Reshaping a nanobody against the antitoxin EndoAI

The target is EndoAI, an antitoxin of the CopG family of transcriptional regulators. The site considered here spans helices and loops, with a cluster of aromatic side chains alongside charged and polar ones.

Target sequence: MKRTVEVIITVEVETDDSKFDKNFMDNFSRYFYEFDTIEEHAEHLAQLEARGMIDANFVEGYGALKDMGIKIRVMDREVCLIEEEE

Starting nanobody sequence: QWQLVESGGGLVQAGGSLRLSCTASGFTFPISVMGWYRQTAGNEREWVALILGNGIAQYADSVKGRFTISRDNAKNTVYLQMNSLKPEDTAVYYCTARILGDPYDDGYKYWGQGTPVTVSS

Modelled complex:
Amino acid sequence: MKRTVEVIITVEVETDDSKFDKNFMDNFSRYFYEFDTIEEHAEHLAQLEARGMIDANFVEGYGALKDMGIKIRVMDREVCLIEEEE
Amino acid sequence: QWQLVESGGGLVQAGGSLRLSCTASGFTFPISVMGWYRQTAGNEREWVALILGNGIAQYADSVKGRFTISRDNAKNTVYLQMNSLKPEDTAVYYCTARILGDPYDDGYKYWGQGTPVTVSS
Repeated sequence: MKRTVEVIITVEVETDDSKFDKNFMDNFSRYFYEFDTIEEHAEHLAQLEARGMIDANFVEGYGALKDMGIKIRVMDREVCLIEEEE
Repeated sequence: QWQLVESGGGLVQAGGSLRLSCTASGFTFPISVMGWYRQTAGNEREWVALILGNGIAQYADSVKGRFTISRDNAKNTVYLQMNSLKPEDTAVYYCTARILGDPYDDGYKYWGQGTPVTVSS
């Protein structure tokens, strides 16, 4: 029997926007992922946290998150069984 | 088909030095980032250093000033020069390589088999 479960994780990402200067943005886009905005960086960091992919407060491309002024916090988690269709 | 081959690990006295190497082969895309992680028994892997294709390097706080990462793009080889070694540097050191990819796809980062380093006091 297949069951579908929806999981919704709300993540707060705080950034020191002054650390996301042109050199950082250009290098990150060249070697990691092409992000044009700080919002795209925040979305990326949030999805990593939601997936449990952040170890020791370090993320490749950002280094130690504290040095970039980055703080990440799970604010809410909701789990819901979706109605079986068949 | 692809390989990451580490070498240079071994036993060394505290205060000594080692140089790790890792050569990448068989990759069908350019390698954008190379790096090193380490793992002690019973613990999670921890990041040590990484280096971008343009030579920009990042280091964990615990190794800054003691370790130097470099790469030879012509040889697809990354090096980790480890100086002033301490017993707490004892770990299995894993080479990593990253190709450009999609932020939702985990298939863009690759791991070597590891090379053990032991620092005796």

All structures and outcomes here come from computational prediction, not from experiment. Numbering runs sequentially along each chain, not by an antibody scheme, and residues belong to the binder unless marked as the target's.

In the starting design, the first running best, V33, L52 and L100 from the three binding loops, CDR1 to CDR3, gather around target Y31 and F32. R98 and K109 form salt bridges with target E60, and D106 forms one with target R51.

Changing L to E at position 100 and Y to T at position 104 likely makes the nanobody a far looser binder. In CDR3, L100 lies against target Y31 and F32, and Y104 against target Q47. The mutant cannot be placed reliably, perhaps because a carboxylate suits aromatic faces poorly and threonine lacks tyrosine's reach.

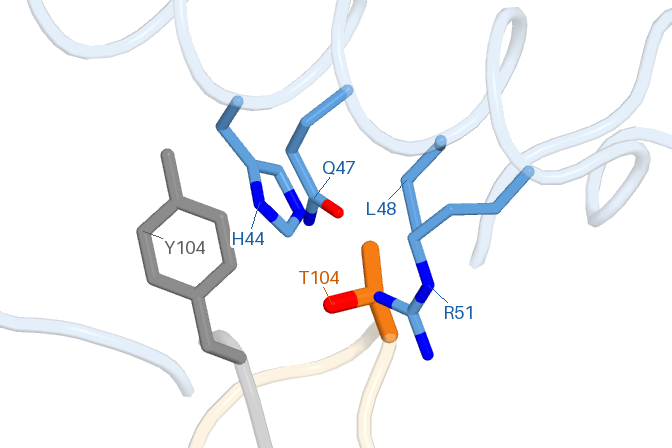
Y to T at position 104, overlaid on the earlier pose, with the old side chain gray, the new one orange and target H44, Q47, L48 and R51 blue. The close-ups each come from a single predicted structure, whose polar contacts are dashed; the description keeps to bonds found in a majority of the models.

The mutant with L to V at position 52 and Y to Q at position 104 behaves in the model as a compromised binder. L52 in CDR2 covers target Y31 and F32, and Y104 meets target Q47. Both replacements offer less nonpolar surface, which may explain why no dependable pose emerges.

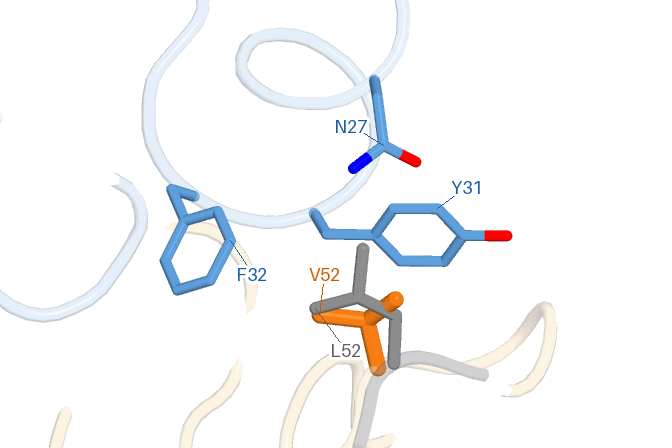
L to V at position 52, with target N27, Y31 and F32.

Per the model, binding moves downward after S to L at position 32 and N to M at position 54. L32 in CDR1 still touches target Y31 but loses serine's hydrogen bond to its backbone. M54 in CDR2 only grazes that tyrosine, giving up hydrogen bonds to target N27 and Y31. L100 also leaves target Y31 and F32, and new contacts from L50 to target F58 and Q58 to target G61 apparently do not compensate.

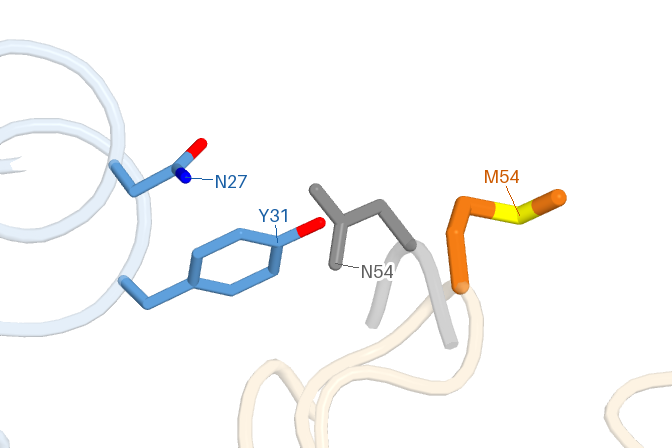
N to M at position 54, with target N27 and Y31.

Introducing S to W at position 32 and G to W at position 53 likely loosens binding greatly. S32 hydrogen bonds to target Y31, which G53 only brushes. Two indole rings may overcrowd this spot, though the mutant's placement is too uncertain to show it.

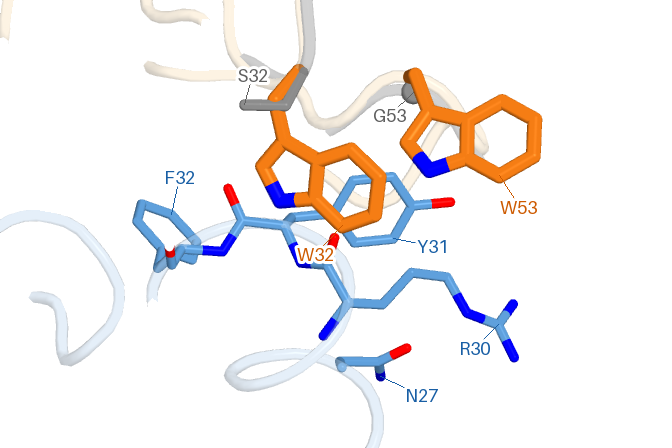
S to W at position 32 and G to W at position 53, overlaid on the earlier pose, with target N27, R30, Y31 and F32.

With S to L at position 32 and K to D at position 109, the nanobody is predicted to be a poorer binder, and its pose is unresolved. Leucine lacks a hydroxyl to bond with the backbone of target Y31, while aspartate would turn the CDR3 salt bridge to target E60 into a meeting of like charges.

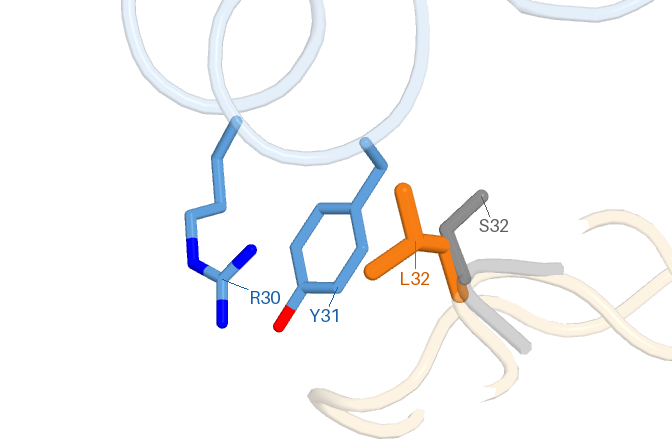
S to L at position 32, with target R30 and Y31.

Modelled binding falls steeply after L to S at position 50 and G to W at position 53. In CDR2, L50 rests on target E60 and G53 skims target Y31. No clear pose survives; serine may leave a gap while tryptophan adds bulk where it does not fit.

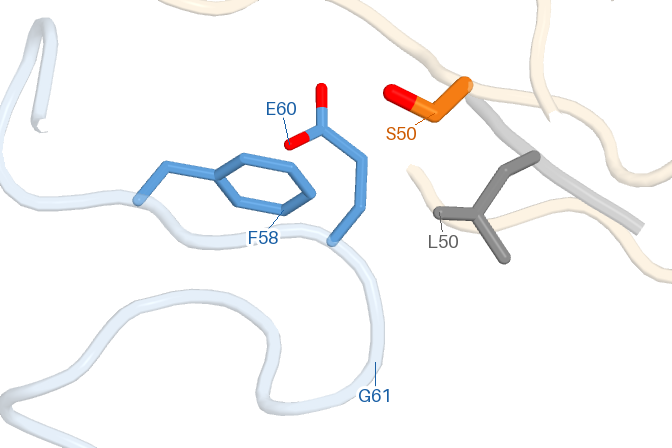
L to S at position 50, with target F58, E60 and G61.

Changing L to M at position 50 and L to V at position 100 likely gives a looser binder, with no settled pose. The leucines contact target E60 and the target Y31 and F32 pair, respectively. Both replacements remain hydrophobic, suggesting that shape matters at one or both positions.

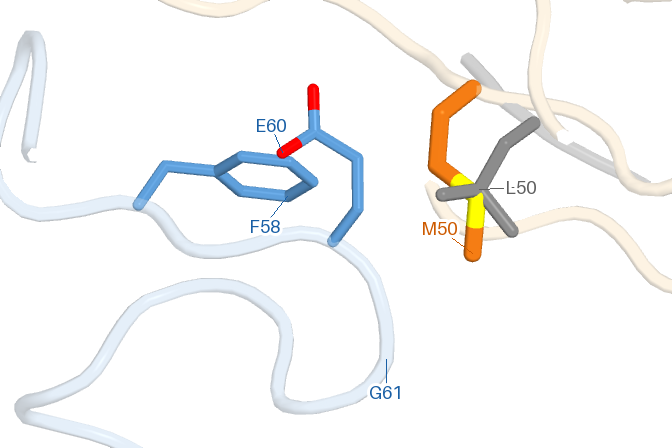
L to M at position 50, with target F58, E60 and G61.

The mutant carrying L to Y at position 50 and D to G at position 102 is computed to be a weaker binder. Its contacts are uncertain. Tyrosine may be too large for leucine's place against target E60, and although D102 hardly reaches target Y33, glycine there could make CDR3 more floppy.

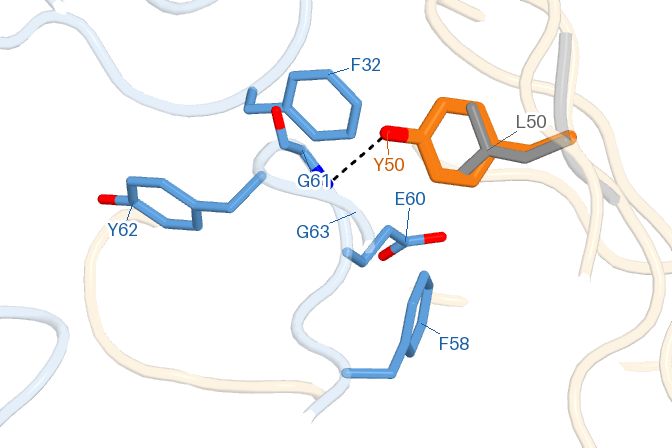
L to Y at position 50, with target F32, F58, E60, G61, Y62 and G63.

Predicted binding drops sharply after G to V at position 101 and D to V at position 102. Both original residues only graze the target around its Y33, so direct contacts do not explain the loss of a reliable pose. Adjacent beta-branched valines may restrict the bend of CDR3.

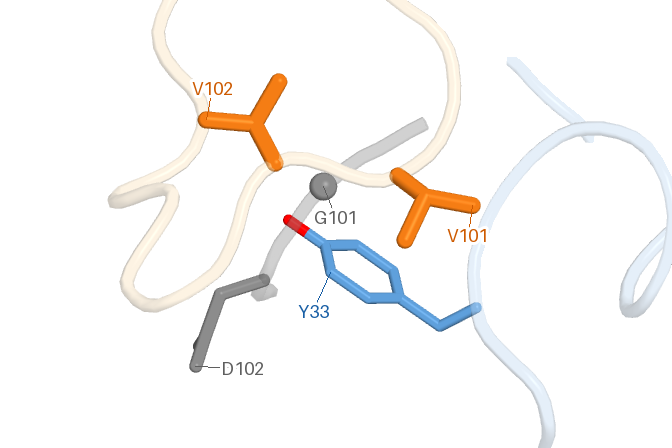
G to V at position 101 and D to V at position 102, with target Y33.

Combining S to L at position 32 with G to L at position 101 likely weakens binding, and leaves the pose in doubt. S32 hydrogen bonds to target Y31, while G101 lightly touches target F32 and Y33. Losing the hydroxyl or glycine's backbone freedom could be responsible.

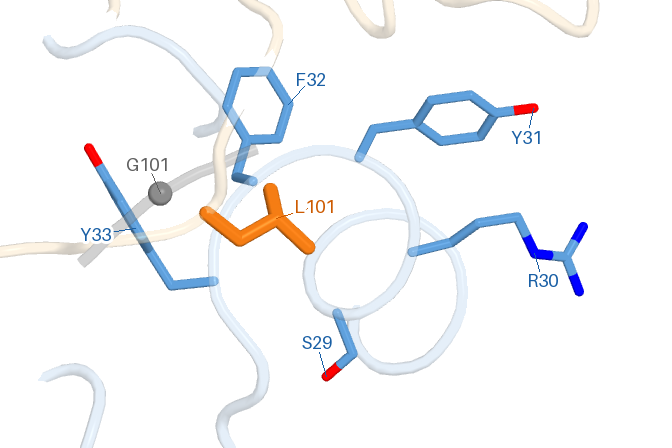
G to L at position 101, with target S29, R30, Y31, F32 and Y33.

The mutant with L to A at position 52 and D to W at position 106 is modelled as a severely compromised binder without a convincing pose. Alanine is probably too short to cover target Y31 and F32 as leucine does, and tryptophan cannot keep the CDR3 salt bridge to target R51.

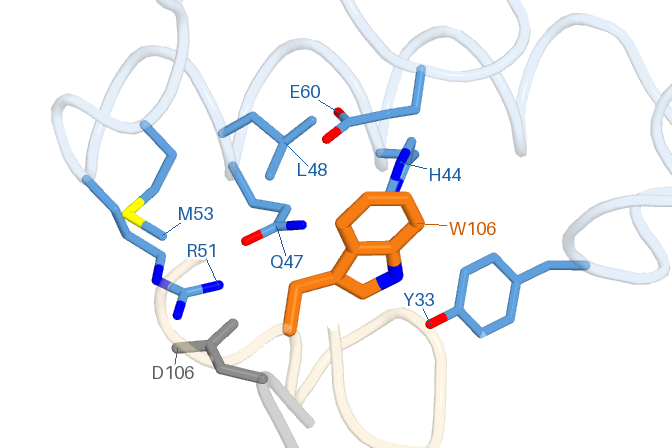
D to W at position 106, with target Y33, H44, Q47, L48, R51, M53 and E60.

Per the model, binding moves sharply upward after R to L at position 98 and P to F at position 103, both in CDR3. R98 touches target F32, hydrogen bonds to target Y33 and pairs with target E60; L98 simply rests against that glutamate. P103 contacts target Y33 and F35 and bonds through its backbone to target Q47; F103 keeps only the contact with target F35.

The pose also shifts. Framework Y37 gains target D55 and A56, and L50 gains target F58, while S32 leaves target Y31 and L52 leaves target F32. The new seating may outweigh the lost polar bonds, but neither mutation can be credited alone. Both are carried forward in the new running best.

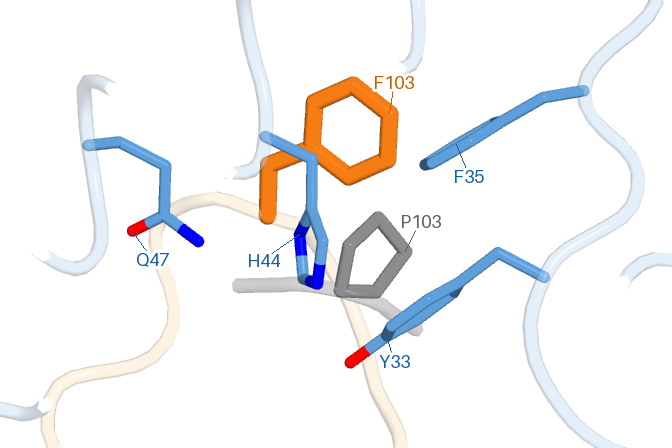
P to F at position 103, with target Y33, F35, H44 and Q47.

Changing L to V at position 100 and Y to F at position 108 likely makes a far looser binder than this running best. L100 now lies on target F32 and Y33, and Y108 in CDR3 on target Y33, H44 and L48. The mutant has no trustworthy pose, suggesting that leucine's reach, tyrosine's hydroxyl or both matter.

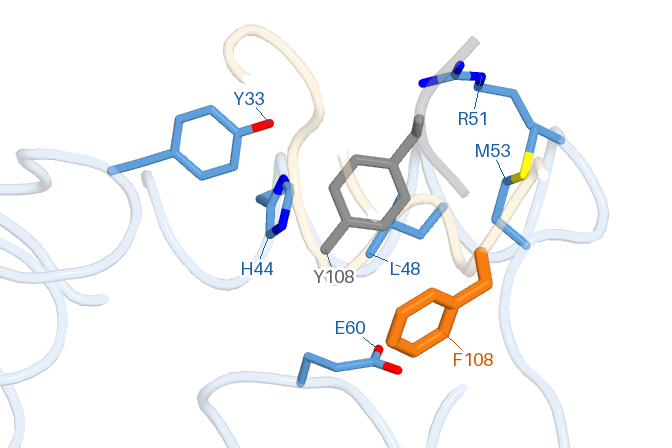
Y to F at position 108, overlaid on the earlier pose, with target Y33, H44, L48, R51, M53 and E60.

With L to H at position 98 and G to M at position 101, the nanobody behaves in the model as a much poorer binder of uncertain placement. A rigid, polar imidazole may not reproduce leucine's fit against target E60, and methionine may strain the loop where glycine just brushes target Y33.

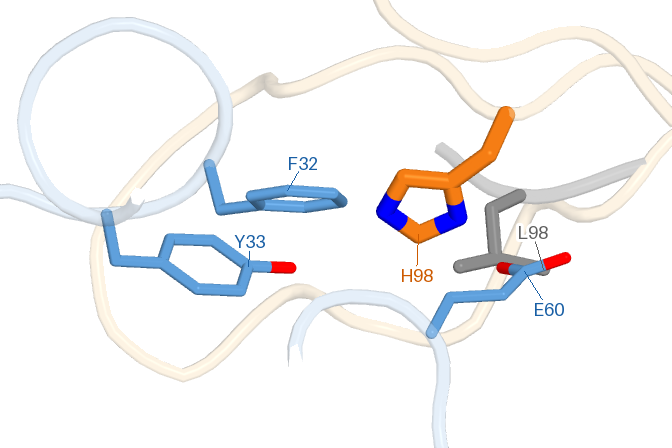
L to H at position 98, with target F32, Y33 and E60.

Computed binding moves far downward after L to S at position 50 and L to W at position 100, and no firm pose remains. Serine probably underfills the space against target F58 and E60, while tryptophan may overfill that against target F32 and Y33.

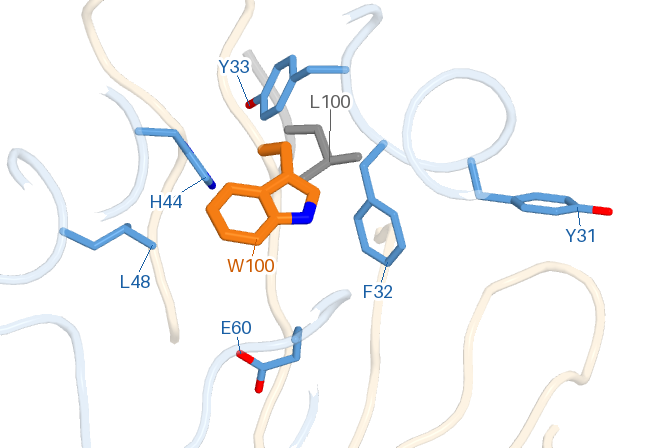
L to W at position 100, with target Y31, F32, Y33, H44, L48 and E60.

Introducing N to G at position 54 and L to K at position 100 likely loosens binding greatly, leaving the pose undefined. N54 makes only glancing contact with target Y31 at this stage, so a charge against target F32 and Y33 is the more obvious suspect, although the two effects are not separated.

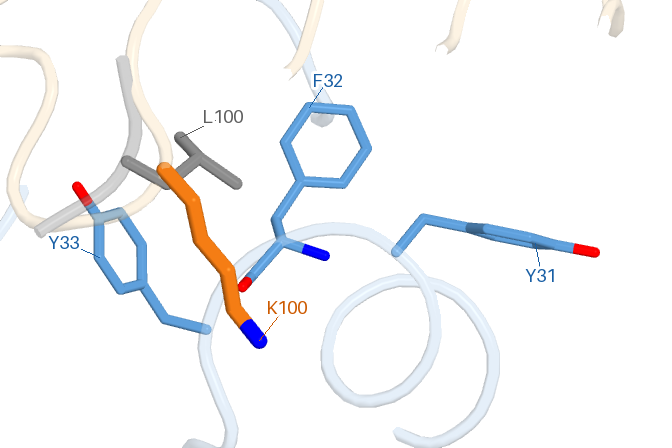
L to K at position 100, overlaid on the earlier pose, with target Y31, F32 and Y33.

The mutant with L to F at position 52 and D to E at position 105 behaves in the model as an improved binder. Where L52 touches only target Y31, F52 also reaches target F32, plausibly because a broad ring suits this aromatic pair. E105 in CDR3 keeps aspartate's backbone hydrogen bond to target R51. Elsewhere Y104 gains target Y33, F35 and E43, while L50, I56 and Y108 lose contact with target E60, Y31 and Y33, respectively. Either mutation could contribute, and both join the running best.

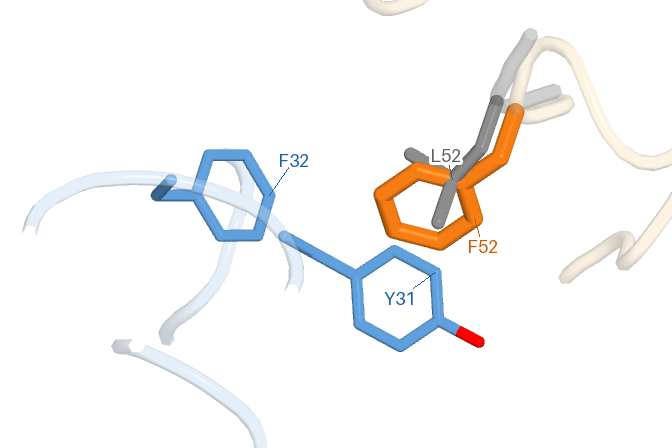
L to F at position 52, with target Y31 and F32.

Predicted binding falls steeply after L to D at position 50 and F to E at position 52. L50 lies against target F58, and F52 against target Y31 and F32. The mutant finds no reliable pose, probably because carboxylates are costly to bury against aromatic rings, especially on an acidic target.

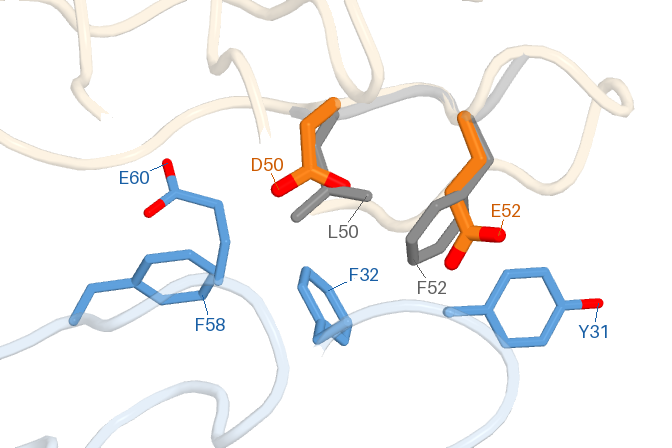
F to E at position 52 and L to D at position 50, overlaid on the earlier pose, with target Y31, F32, F58 and E60.

The best design overall carries L to F at position 52, R to L at position 98, P to F at position 103 and D to E at position 105. It is predicted to bind far better than the start, with moderate confidence in its interface.

Final sequence: QWQLVESGGGLVQAGGSLRLSCTASGFTFPISVMGWYRQTAGNEREWVALIFGNGIAQYADSVKGRFTISRDNAKNTVYLQMNSLKPEDTAVYYCTALILGDFYEDGYKYWGQGTPVTVSS

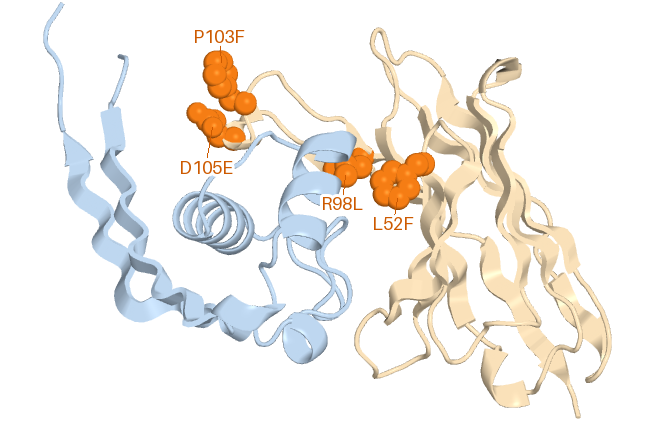
The final complex, with the target pale blue, the binder pale orange and side chains that differ from the start as orange spheres.

Against this target, the predictions favor well-fitted hydrophobic cover for the aromatic residues: phenylalanine at 52 on target Y31 and F32, leucine at 100 on target F32 and Y33, V33 on target F32, and W47 and L50 on target F58. A large aromatic, Y104, spans target Y33, F35, E43, H44 and Q47. Leucine at 98 and phenylalanine at 103 are favored as a pair, although F103 is not among the final contacts. Polar partners complete the interface: Y37 and positively charged K109 for target E60, R45 for target D55, N54 for target Y31, and the backbone at 105 and 107 for target R51.

Because every mutant carries two mutations, the cautions are inferences. The predictions disfavor charged or smaller side chains at 50, 52 and 100, and every replacement tried for the leucines at 50 and 100, even hydrophobic ones. They also argue against bulk in place of the glycines at 53 and 101, and against an acid at 109.